The binder, a 90-residue minibinder, covered a mostly greasy surface on its target, COX assembly mitochondrial protein from Diacronema lutheri. Two stretches of target helix formed the core of that surface, and charged residues lay around its edge. The structures were computed, not measured, and each change in binding reported here is a shift in how favorably a structure prediction model judged the interface.

Target sequence: MAKANLQLPDCTALLQFEAALFSRRWSARELARLEENAPAVPLVEGMRECLGFLDRIVSGDAPNPAALAQLKMSNMLCVAGKACPDESIRWMQCIQAASSRGGVPAANALCARERRRLERCAQRQASMLVSAALLRDAIAGAPD

Starting binder, the first parent sequence: MSSFVREDLKILARKIAKDPEAARRLEEIIDSISDPLDVLEEIVRELKGRLTEEDKERLKRFADVALVDSTGDFEANLRKFKRVLREIES

A model of the two together, with the target as the first chain:
């Protein structure tokens, strides 16, 4: 490969859910309504902690490409850690151990299973949130 | 787009359509396009000038759903999402 970049889990759907939360400017009442309709209450509340990273990304606050990449990594790790804590821990532990043995190439080779499990968890969480919370809210009409 | 999202979009389209022929055209749009934000863009264009404020709120919530269900590049999806939100309000 041209560069030995760490293969990151594809958490795009979760990041897009975070962006939807950001665009809605979630009120306390809207969060309570989602809590009633979704088993993902800790996820929604936890993602509010991640919104600072997203805001800085969207606002163009990063002074250079490396700082932007770090903000994107921090945002992804925050969101994935809230949505899929066990899978995130397992992936991070695998990456740390494999990287100590053979760097990024070893991490990419040895941790693909953990990465895919995190990706699947992230997709399941995003799909559940869409079907249970966002779609129900969209179909039911305007908020109170 | 996932099959759950597609079917629920049809339910919502029936609620915002102004007549049965419009509802049929919206369902064709929903069935023919795989990218949910592209679907929403076409729905907004199909109903341009006929959206009530309630319809606009439903469509903005649709945009949230469409963004989450979109595949591909996050930044491209976010740009499209912002464009769709502007079109709903125009």
């Amino acid at each position: 490969m041209a560069k030995a970049n760490l293969q990151l889990p594809d958490c795009t759907a979760l990041l897009q859910f975070e962006a939807a939360l950001f665009s809605r400017r979630w009120s306390a009442r809207e969060l309570a309504r989602l809590e009633e309709n979704a088993p993902a209450v800790p996820l929604v509340e936890g993602m509010r902690e991640c919104l600072g990273f997203l805001d800085r990304i969207v606002s163009g606050d990063a002074p250079n490409p490396a700082a932007l990449a770090q903000l994107k990594m921090s945002n992804m790790l925050c969101v994935a850690g809230k949505a899929c804590p066990d899978e995130s821990i397992r992936w991070m532990q695998c990456i740390q151990a494999a990287s100590s043995r053979g760097g990024v190439p070893a991490a990419n080779a040895l941790c693909a299973r953990e990465r895919r499990r995190l990706e699947r968890c992230a997709q399941r969480q995003a799909s559940m949130l869409v079907s249970a919370a966002l779609l129900r809210d969209a179909i039911a009409g305007a908020p109170d | 787009m996932s099959s759950f999202v597609r079917e629920d979009l049809k339910i919502l389209a029936r609620k915002i359509a102004k007549d049965p022929e419009a509802a049929r055209r919206l369902e064709e749009i929903i069935d023919s396009i795989s990218d949910p934000l592209d679907v929403l863009e076409e729905i907004v264009r199909e109903l341009k000038g006929r959206l009530t404020e309630e319809d606009k709120e439903r469509l903005k919530r649709f945009a949230d759903v469409a963004l989450v269900d979109s595949t591909g590049d996050f930044e491209a999806n976010l740009r499209k999402f912002k464009r769709v939100l502007r079109e709903i309000e125009s």

On the target, A19, A20, L134, L135 and I139 supplied much of the greasy surface, Q16 offered polar groups, and R24, K72 and D137 supplied charge. The binder met them with three helices. In helix 1, D8 lay against L135 and I139, and K15 hydrogen-bonded to the backbone of I139. In helix 4, R61 paired with D137, D64 paired with R24, and V65 rested on L134 and L135. The backbones of L67, V68 and S70 hydrogen-bonded to Q16. In helix 5, F74 covered L15, Q16 and A19, E75 paired with K72, N77 hydrogen-bonded to Q16, and F81 sat on S23.

The first candidate carried D64H, in helix 4. In the parent sequence, D64 formed a salt bridge with the target's R24 and also touched A20. With D64H in place, the binder appeared to underperform the parent sequence by a wide margin in the prediction, so the parent was kept. H64 had no reliably placed contacts. A likely reason is the loss of a full negative charge opposite R24.

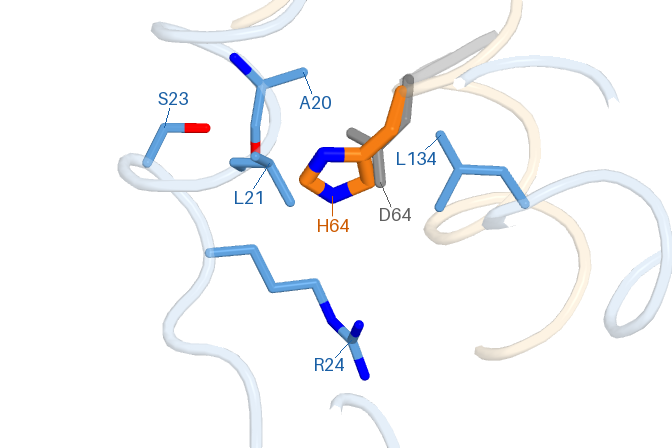
D64H on the binder, with the old side chain in gray, the new one in orange, and target residues including A20, R24 and L134 in blue. The close-ups each come from a single predicted structure, whose polar contacts are dashed; the text follows the consensus of the predictions, so the two can differ.

The next candidate joined two mutations, D8R/F74I. D8, in helix 1, had touched L135 and I139; F74, in helix 5, had covered L15, Q16 and A19. Summary line: D8R/F74I and predicted binding to the target. Direction: downward, and steeply. The parent sequence stood. R8 held no lasting contact with the target, while I74 touched T12, L15 and Q16 but no longer A19. Losing the broad aromatic ring may have contributed, though the pair cannot be separated.

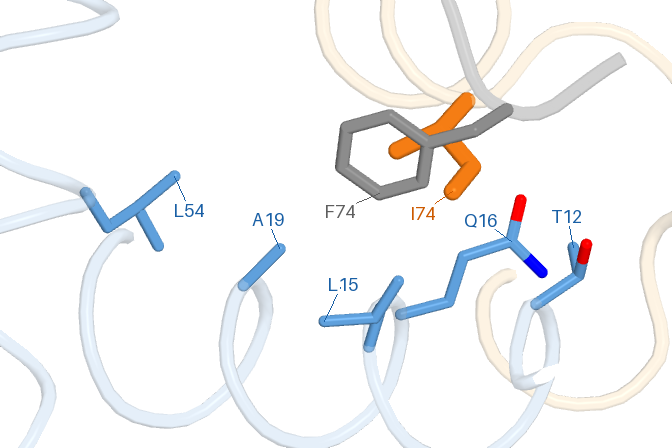
F74I on the binder, shown with target residues T12, L15, Q16, A19 and L54.

D64K/F74T returned to both of those contact regions. D64 was still the partner of R24, and F74 still covered L15, Q16 and A19. Where D64K/F74T was made, this binder's predicted affinity slipped badly, and the parent sequence was retained. Neither new side chain was placed with confidence. K64 would put a positive charge near the positive R24, a plausible source of repulsion, but the share owed to T74 is unknown.

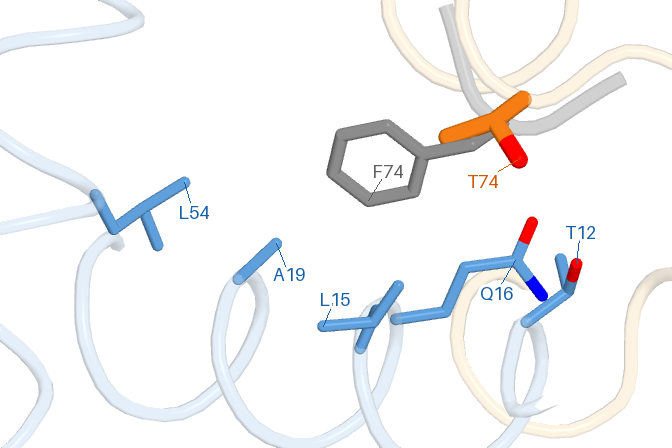
F74T, with the variant laid onto the earlier design's pose, near target residues T12, L15, Q16, A19 and L54.

L67T tested the helix 4 residue whose side chain lay against Q16 and A19 and whose backbone hydrogen-bonded to Q16. L67T within the binding region was predicted to disfavor binding to the target strongly, and the parent sequence did not change. The model gave no dependable contacts for T67. Threonine is smaller and more polar than leucine, so it probably filled the greasy contact at A19 less well.

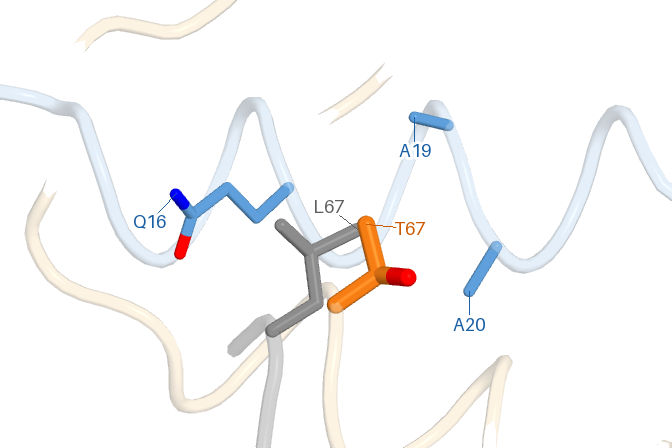
L67T on the binder, shown with target residues Q16, A19 and A20.

N77H altered a helix 5 residue whose side chain hydrogen-bonded to Q16. With N77H in place, the binder was predicted to fall far behind the parent sequence, which remained the reference. The contacts of H77 could not be assigned reliably. Histidine can also form hydrogen bonds, so polarity alone does not explain the drop; its bulkier ring may have suited the space beside Q16 less well.

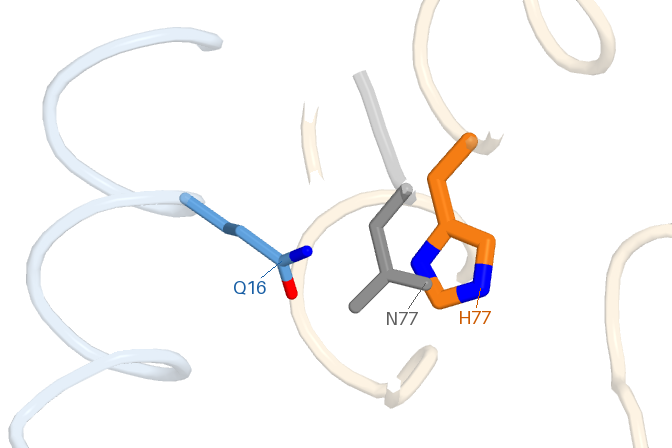
N77H on the binder, shown with target residue Q16.

D64G/L78N combined a mutation at the R24 salt bridge with one in helix 5, where L78 made only marginal contact with A19 and V58. Summary line: D64G/L78N and predicted binding to the target. Direction: downward, by a large margin. The parent sequence was kept. Neither G64 nor N78 had a contact that could be trusted. Glycine has no side chain with which to pair with R24, which may be part of the cause, but the effect of N78 was not isolated.

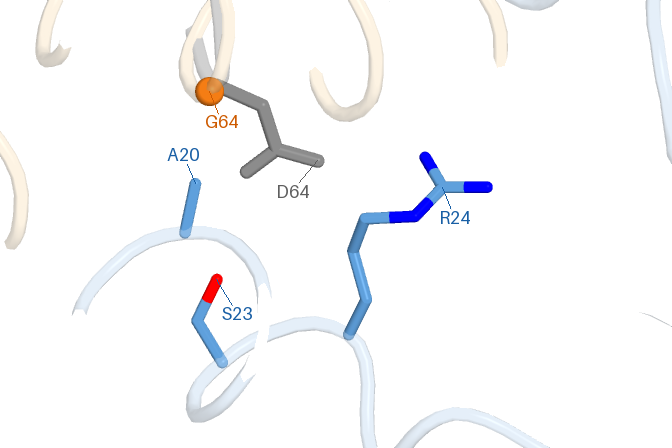
D64G, with the variant laid onto the earlier design's pose, near target residues A20, S23 and R24.

K15R/L78F paired a change in helix 1 with another at position 78. K15 had used its side chain to hydrogen-bond to the backbone of I139, and L78 still lay at the margin of A19 and V58. Where K15R/L78F was made, this binder's predicted affinity climbed, and the double mutant became the new parent sequence. R15 kept the hydrogen bond to I139, and F78 settled against A19, although R61 lost its salt bridge with D137. The larger aromatic side chain at 78 may have helped by covering more of A19, but the two mutations were never tested apart.

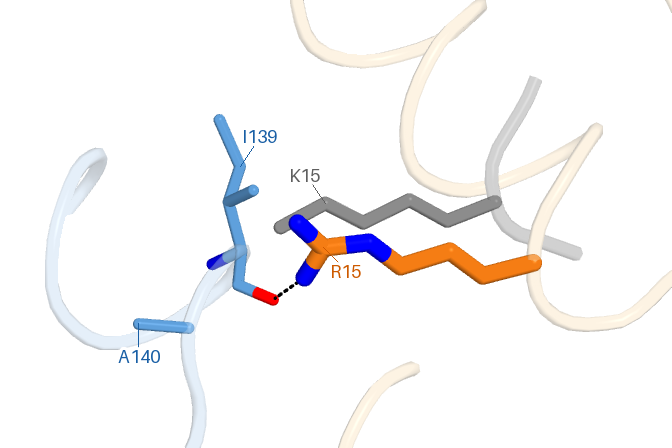
K15R on the binder, shown with target residues I139 and A140.

F74M was then made alone in the new parent, where F74 still covered L15, Q16 and A19. F74M within the binding region was predicted to disfavor binding to the target by a large margin, so the parent sequence was unchanged. M74 reached T12, L15 and Q16 but not A19. R61 regained its salt bridge with D137, yet this did not offset the fall. Methionine is greasy but lacks a ring, which suggests that greasiness alone was not enough here.

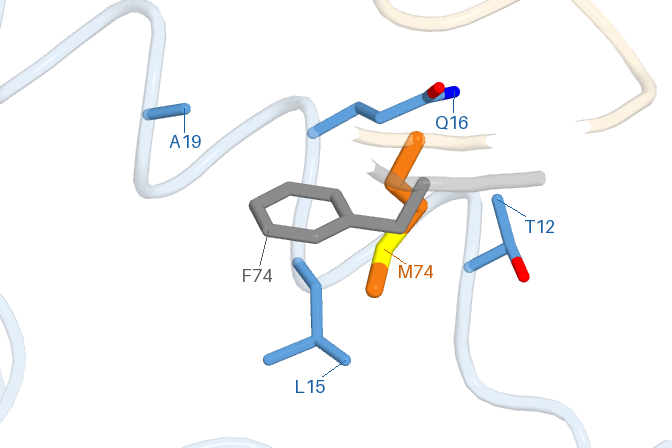
F74M on the binder, shown with target residues T12, L15, Q16 and A19.

E57Y changed a helix 4 residue that had no stable contact with the target. With E57Y in place, the binder appeared to outbind the parent sequence in the prediction, and the mutation was carried forward. Y57 hydrogen-bonded to R29 and D137 and lay against R29, E30 and D137. Nearby, E54 gained a salt bridge with R29 and a side-chain hydrogen bond to the backbone of A142, while R61 came to rest on W26. Tyrosine probably suited this mixed, charged edge because it combines a broad ring with a polar hydroxyl.

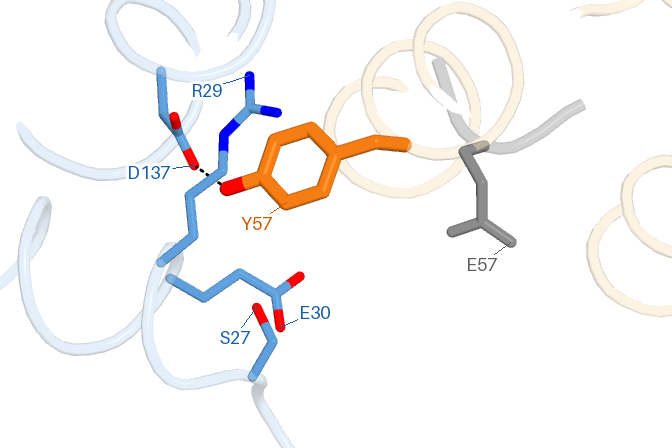
E57Y on the binder, shown with target residues S27, R29, E30 and D137.

L12M/L67W changed helix 1 and helix 4 together. L12 only grazed A138 and I139, whereas L67 covered Q16, A19 and A20 and kept its backbone hydrogen bond to Q16. Summary line: L12M/L67W and predicted binding to the target. Direction: downward, and far so. The parent sequence remained. Neither new side chain was placed reliably. Tryptophan is much larger than leucine and may have been too bulky beside the two alanines, though M12 could also have played a part.

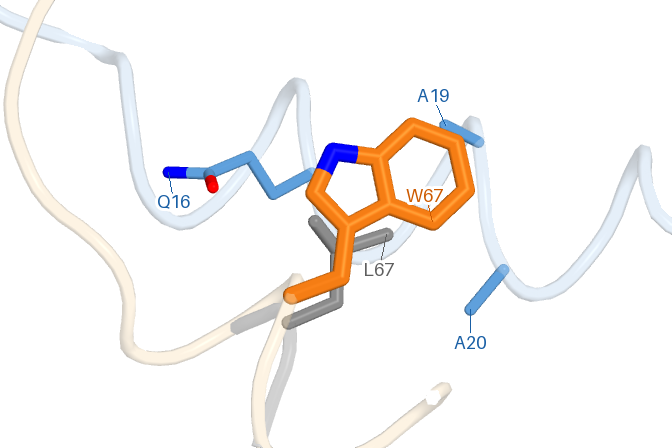
L67W on the binder, shown with target residues Q16, A19 and A20.

F62M/F74H replaced two phenylalanines. F62, in helix 4, touched L135 and A138; F74 covered L15, Q16 and A19. Where F62M/F74H was made, this binder's predicted affinity slipped by a large amount, and the parent sequence was kept. M62 had no stable contact, and H74 kept L15 and Q16 but lost A19. Contacts from F4 to L135 and D8 to I139 also disappeared, as did the salt bridge between E54 and R29, while L85 gained contact with R24. Histidine is aromatic but smaller and more polar than phenylalanine, a likely handicap on this greasy patch, although F62M may have done some of the harm.

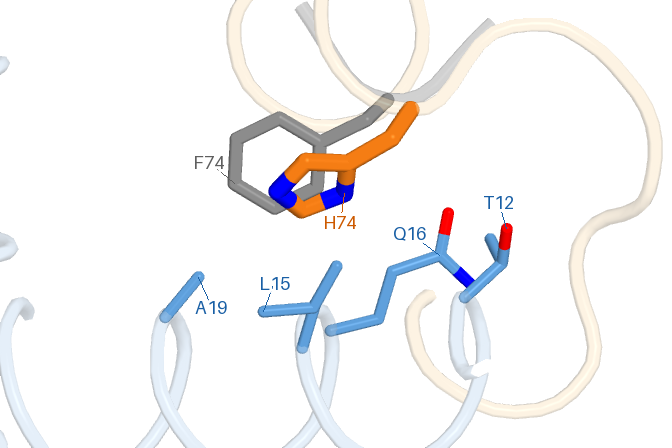
F74H on the binder, shown with target residues T12, L15, Q16 and A19.

D64W was a single mutation at the partner of R24. In this parent, D64 also touched A20 and L134 and sat near the like-charged E30. D64W within the binding region was predicted to disfavor binding to the target strongly, and the parent sequence stood. No contact of W64 was dependable. Tryptophan offers ample greasy surface but no negative charge, so added bulk apparently could not replace the pairing with R24.

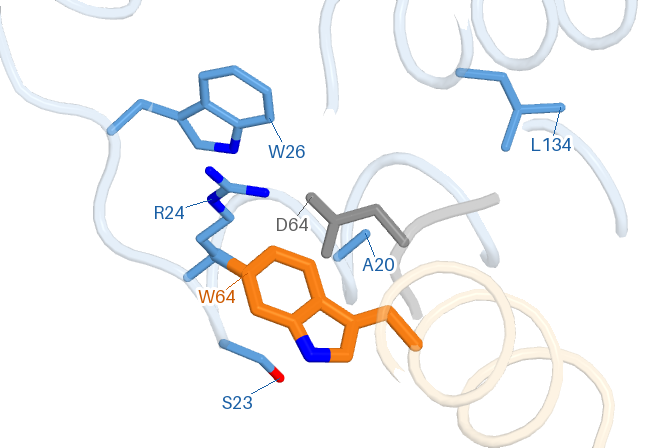
D64W on the binder, shown with target residues A20, S23, R24, W26 and L134.

V65I added a single methylene to a helix 4 residue resting on L134 and L135. With V65I in place, the binder appeared to underperform the parent sequence in the prediction, by a plain rather than large margin, and was not adopted. I65 still touched L134 and L135. The losses lay elsewhere: R15 left the side chain of I139, E54 lost its hydrogen bond to the backbone of A142, and R61 left W26. The extra bulk may have shifted the fit slightly, but the contacts at position 65 do not themselves explain the result.

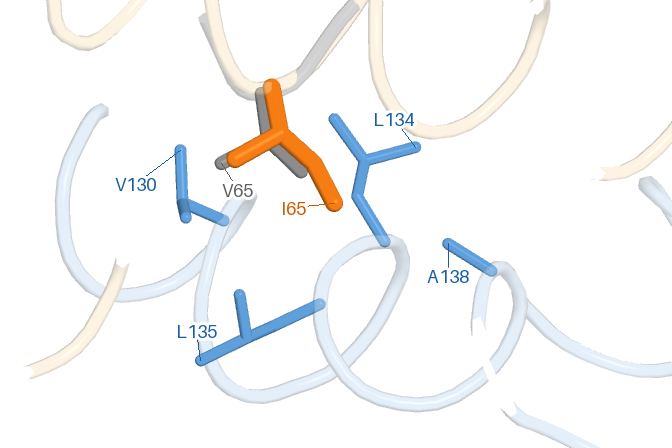
V65I on the binder, shown with target residues V130, L134, L135 and A138.

I11L/V65L reshaped two greasy side chains, I11 against I139 in helix 1 and V65 against L134 and L135 in helix 4. Summary line: I11L/V65L and predicted binding to the target. Direction: downward, by a large margin. The parent sequence was retained. L11 kept I139, while L65 gained V130 but lost L134. K60 moved onto R24, and the contacts from E54 to A142 and from R61 to W26 were lost. Greasiness was conserved at both positions, so side-chain shape may have mattered, but neither mutation can be singled out.

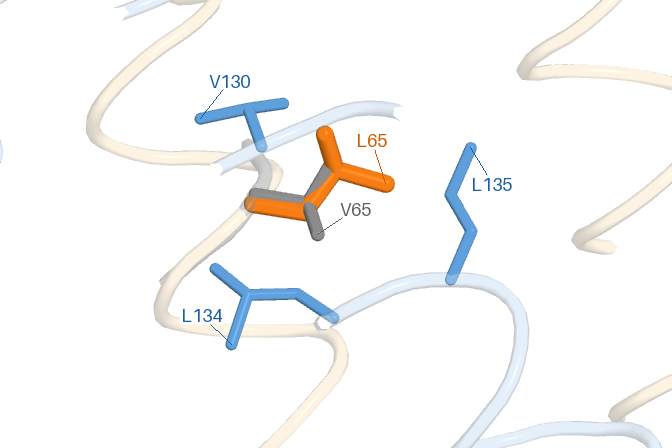
V65L, from the candidate that also carried I11L, shown with target residues V130, L134 and L135.

R15I/V65L tried leucine at 65 again, now beside a change in helix 1. R15 both hydrogen-bonded to the backbone of I139 and touched its side chain; V65 still rested on L134 and L135. Where R15I/V65L was made, this binder's predicted affinity slipped plainly, and the parent sequence was unchanged. I15 kept its greasy contact with I139, but isoleucine has no polar side-chain group to replace the hydrogen bond, a probable cost. L65 touched V130, L134 and L135, and L85 gained R24, while Y57 lost its hydrogen bond to R29.

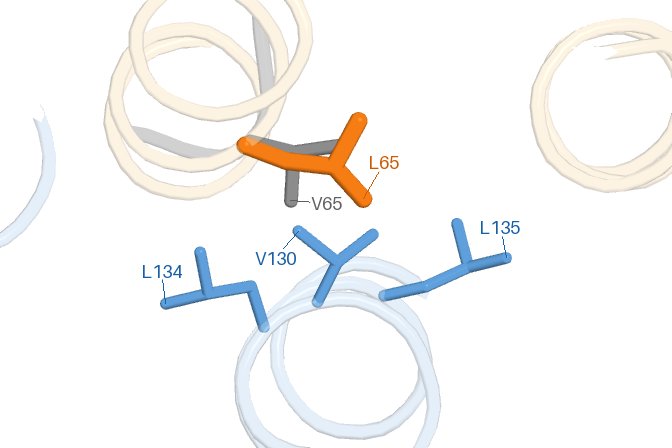
V65L, from the candidate that also carried R15I, shown with target residues V130, L134 and L135.

F81K changed a helix 5 residue that lay against A20 and S23. F81K within the binding region was predicted to disfavor binding to the target by a wide margin, leaving the parent sequence in place. K81 could not be positioned reliably. Exchanging a greasy ring for a flexible, charged chain probably gave up the cover over A20.

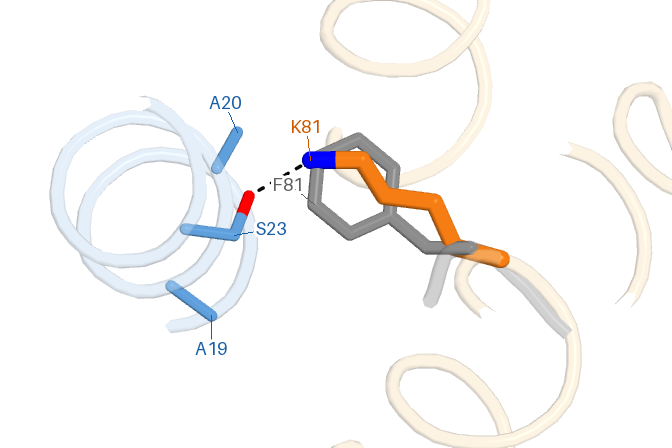
F81K on the binder, shown with target residues A19, A20 and S23.

E75P altered the helix 5 residue that formed a salt bridge with K72. With E75P in place, the binder was predicted to perform far worse than the parent sequence, which was kept. P75 had no stable contact with the target. R15 gained a hydrogen bond to the backbone of A140 but left the side chain of I139; E54 lost the backbone of A142, and F74 lost L15. Proline removes the negative charge and tends to disrupt helices, so either effect could have contributed.

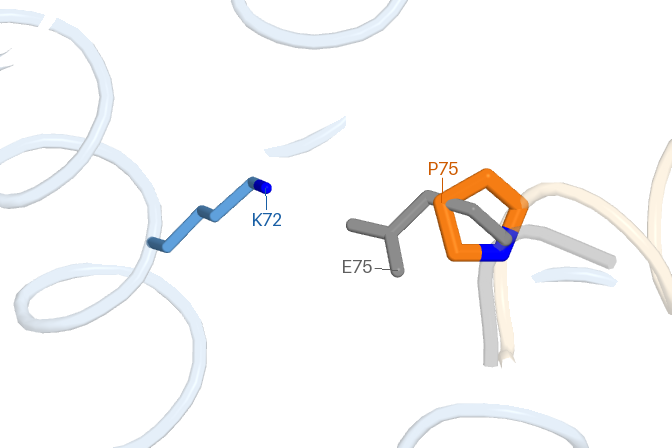
E75P on the binder, shown with target residue K72.

The best design overall was therefore the starting binder with K15R, L78F and E57Y, and it was predicted to bind far better than the start.

Final binder: MSSFVREDLKILARRIAKDPEAARRLEEIIDSISDPLDVLEEIVRELKGRLTEEDKYRLKRFADVALVDSTGDFEANFRKFKRVLREIES

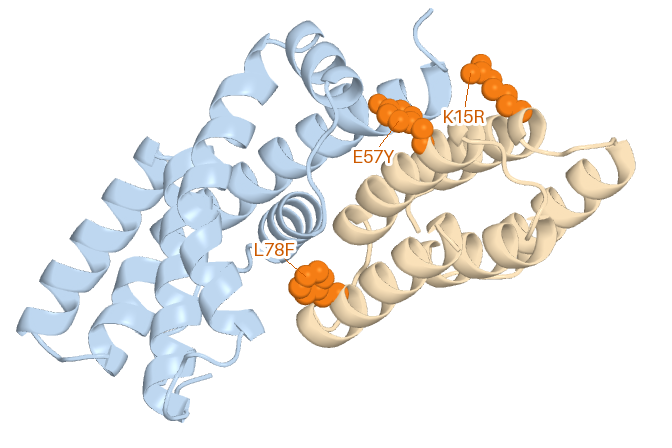
The whole final complex, with the target in pale blue, the binder in pale orange, and the side chains that differ from the start as orange spheres.

For this target, the predictions favored a binder that kept a greasy core and matched the charges around it. Position 74 favored phenylalanine over A19, L15 and Q16: methionine alone was much worse, and isoleucine, threonine and histidine fell in combinations. Leucine was favored at 67, where threonine alone failed and tryptophan fell alongside L12M. Phenylalanine was favored over lysine at 81, and valine over isoleucine at 65; leucine at 65 was tested only in pairs. Phenylalanine at 78 looked promising, but it arrived with K15R.

Among the polar positions, 64 favored aspartate facing R24, since histidine and tryptophan each failed alone. Asparagine at 77 suited Q16 better than histidine did, and glutamate at 75 suited K72 better than proline. Tyrosine at 57 was the clearest single gain, reaching R29, E30 and D137. At 15, a side chain able to hydrogen-bond to the backbone of I139 seemed useful, though that too was tested only in pairs. The predictions advised against removing the negative charge opposite R24, trading the ring at 74 for another greasy chain, or placing proline at 75.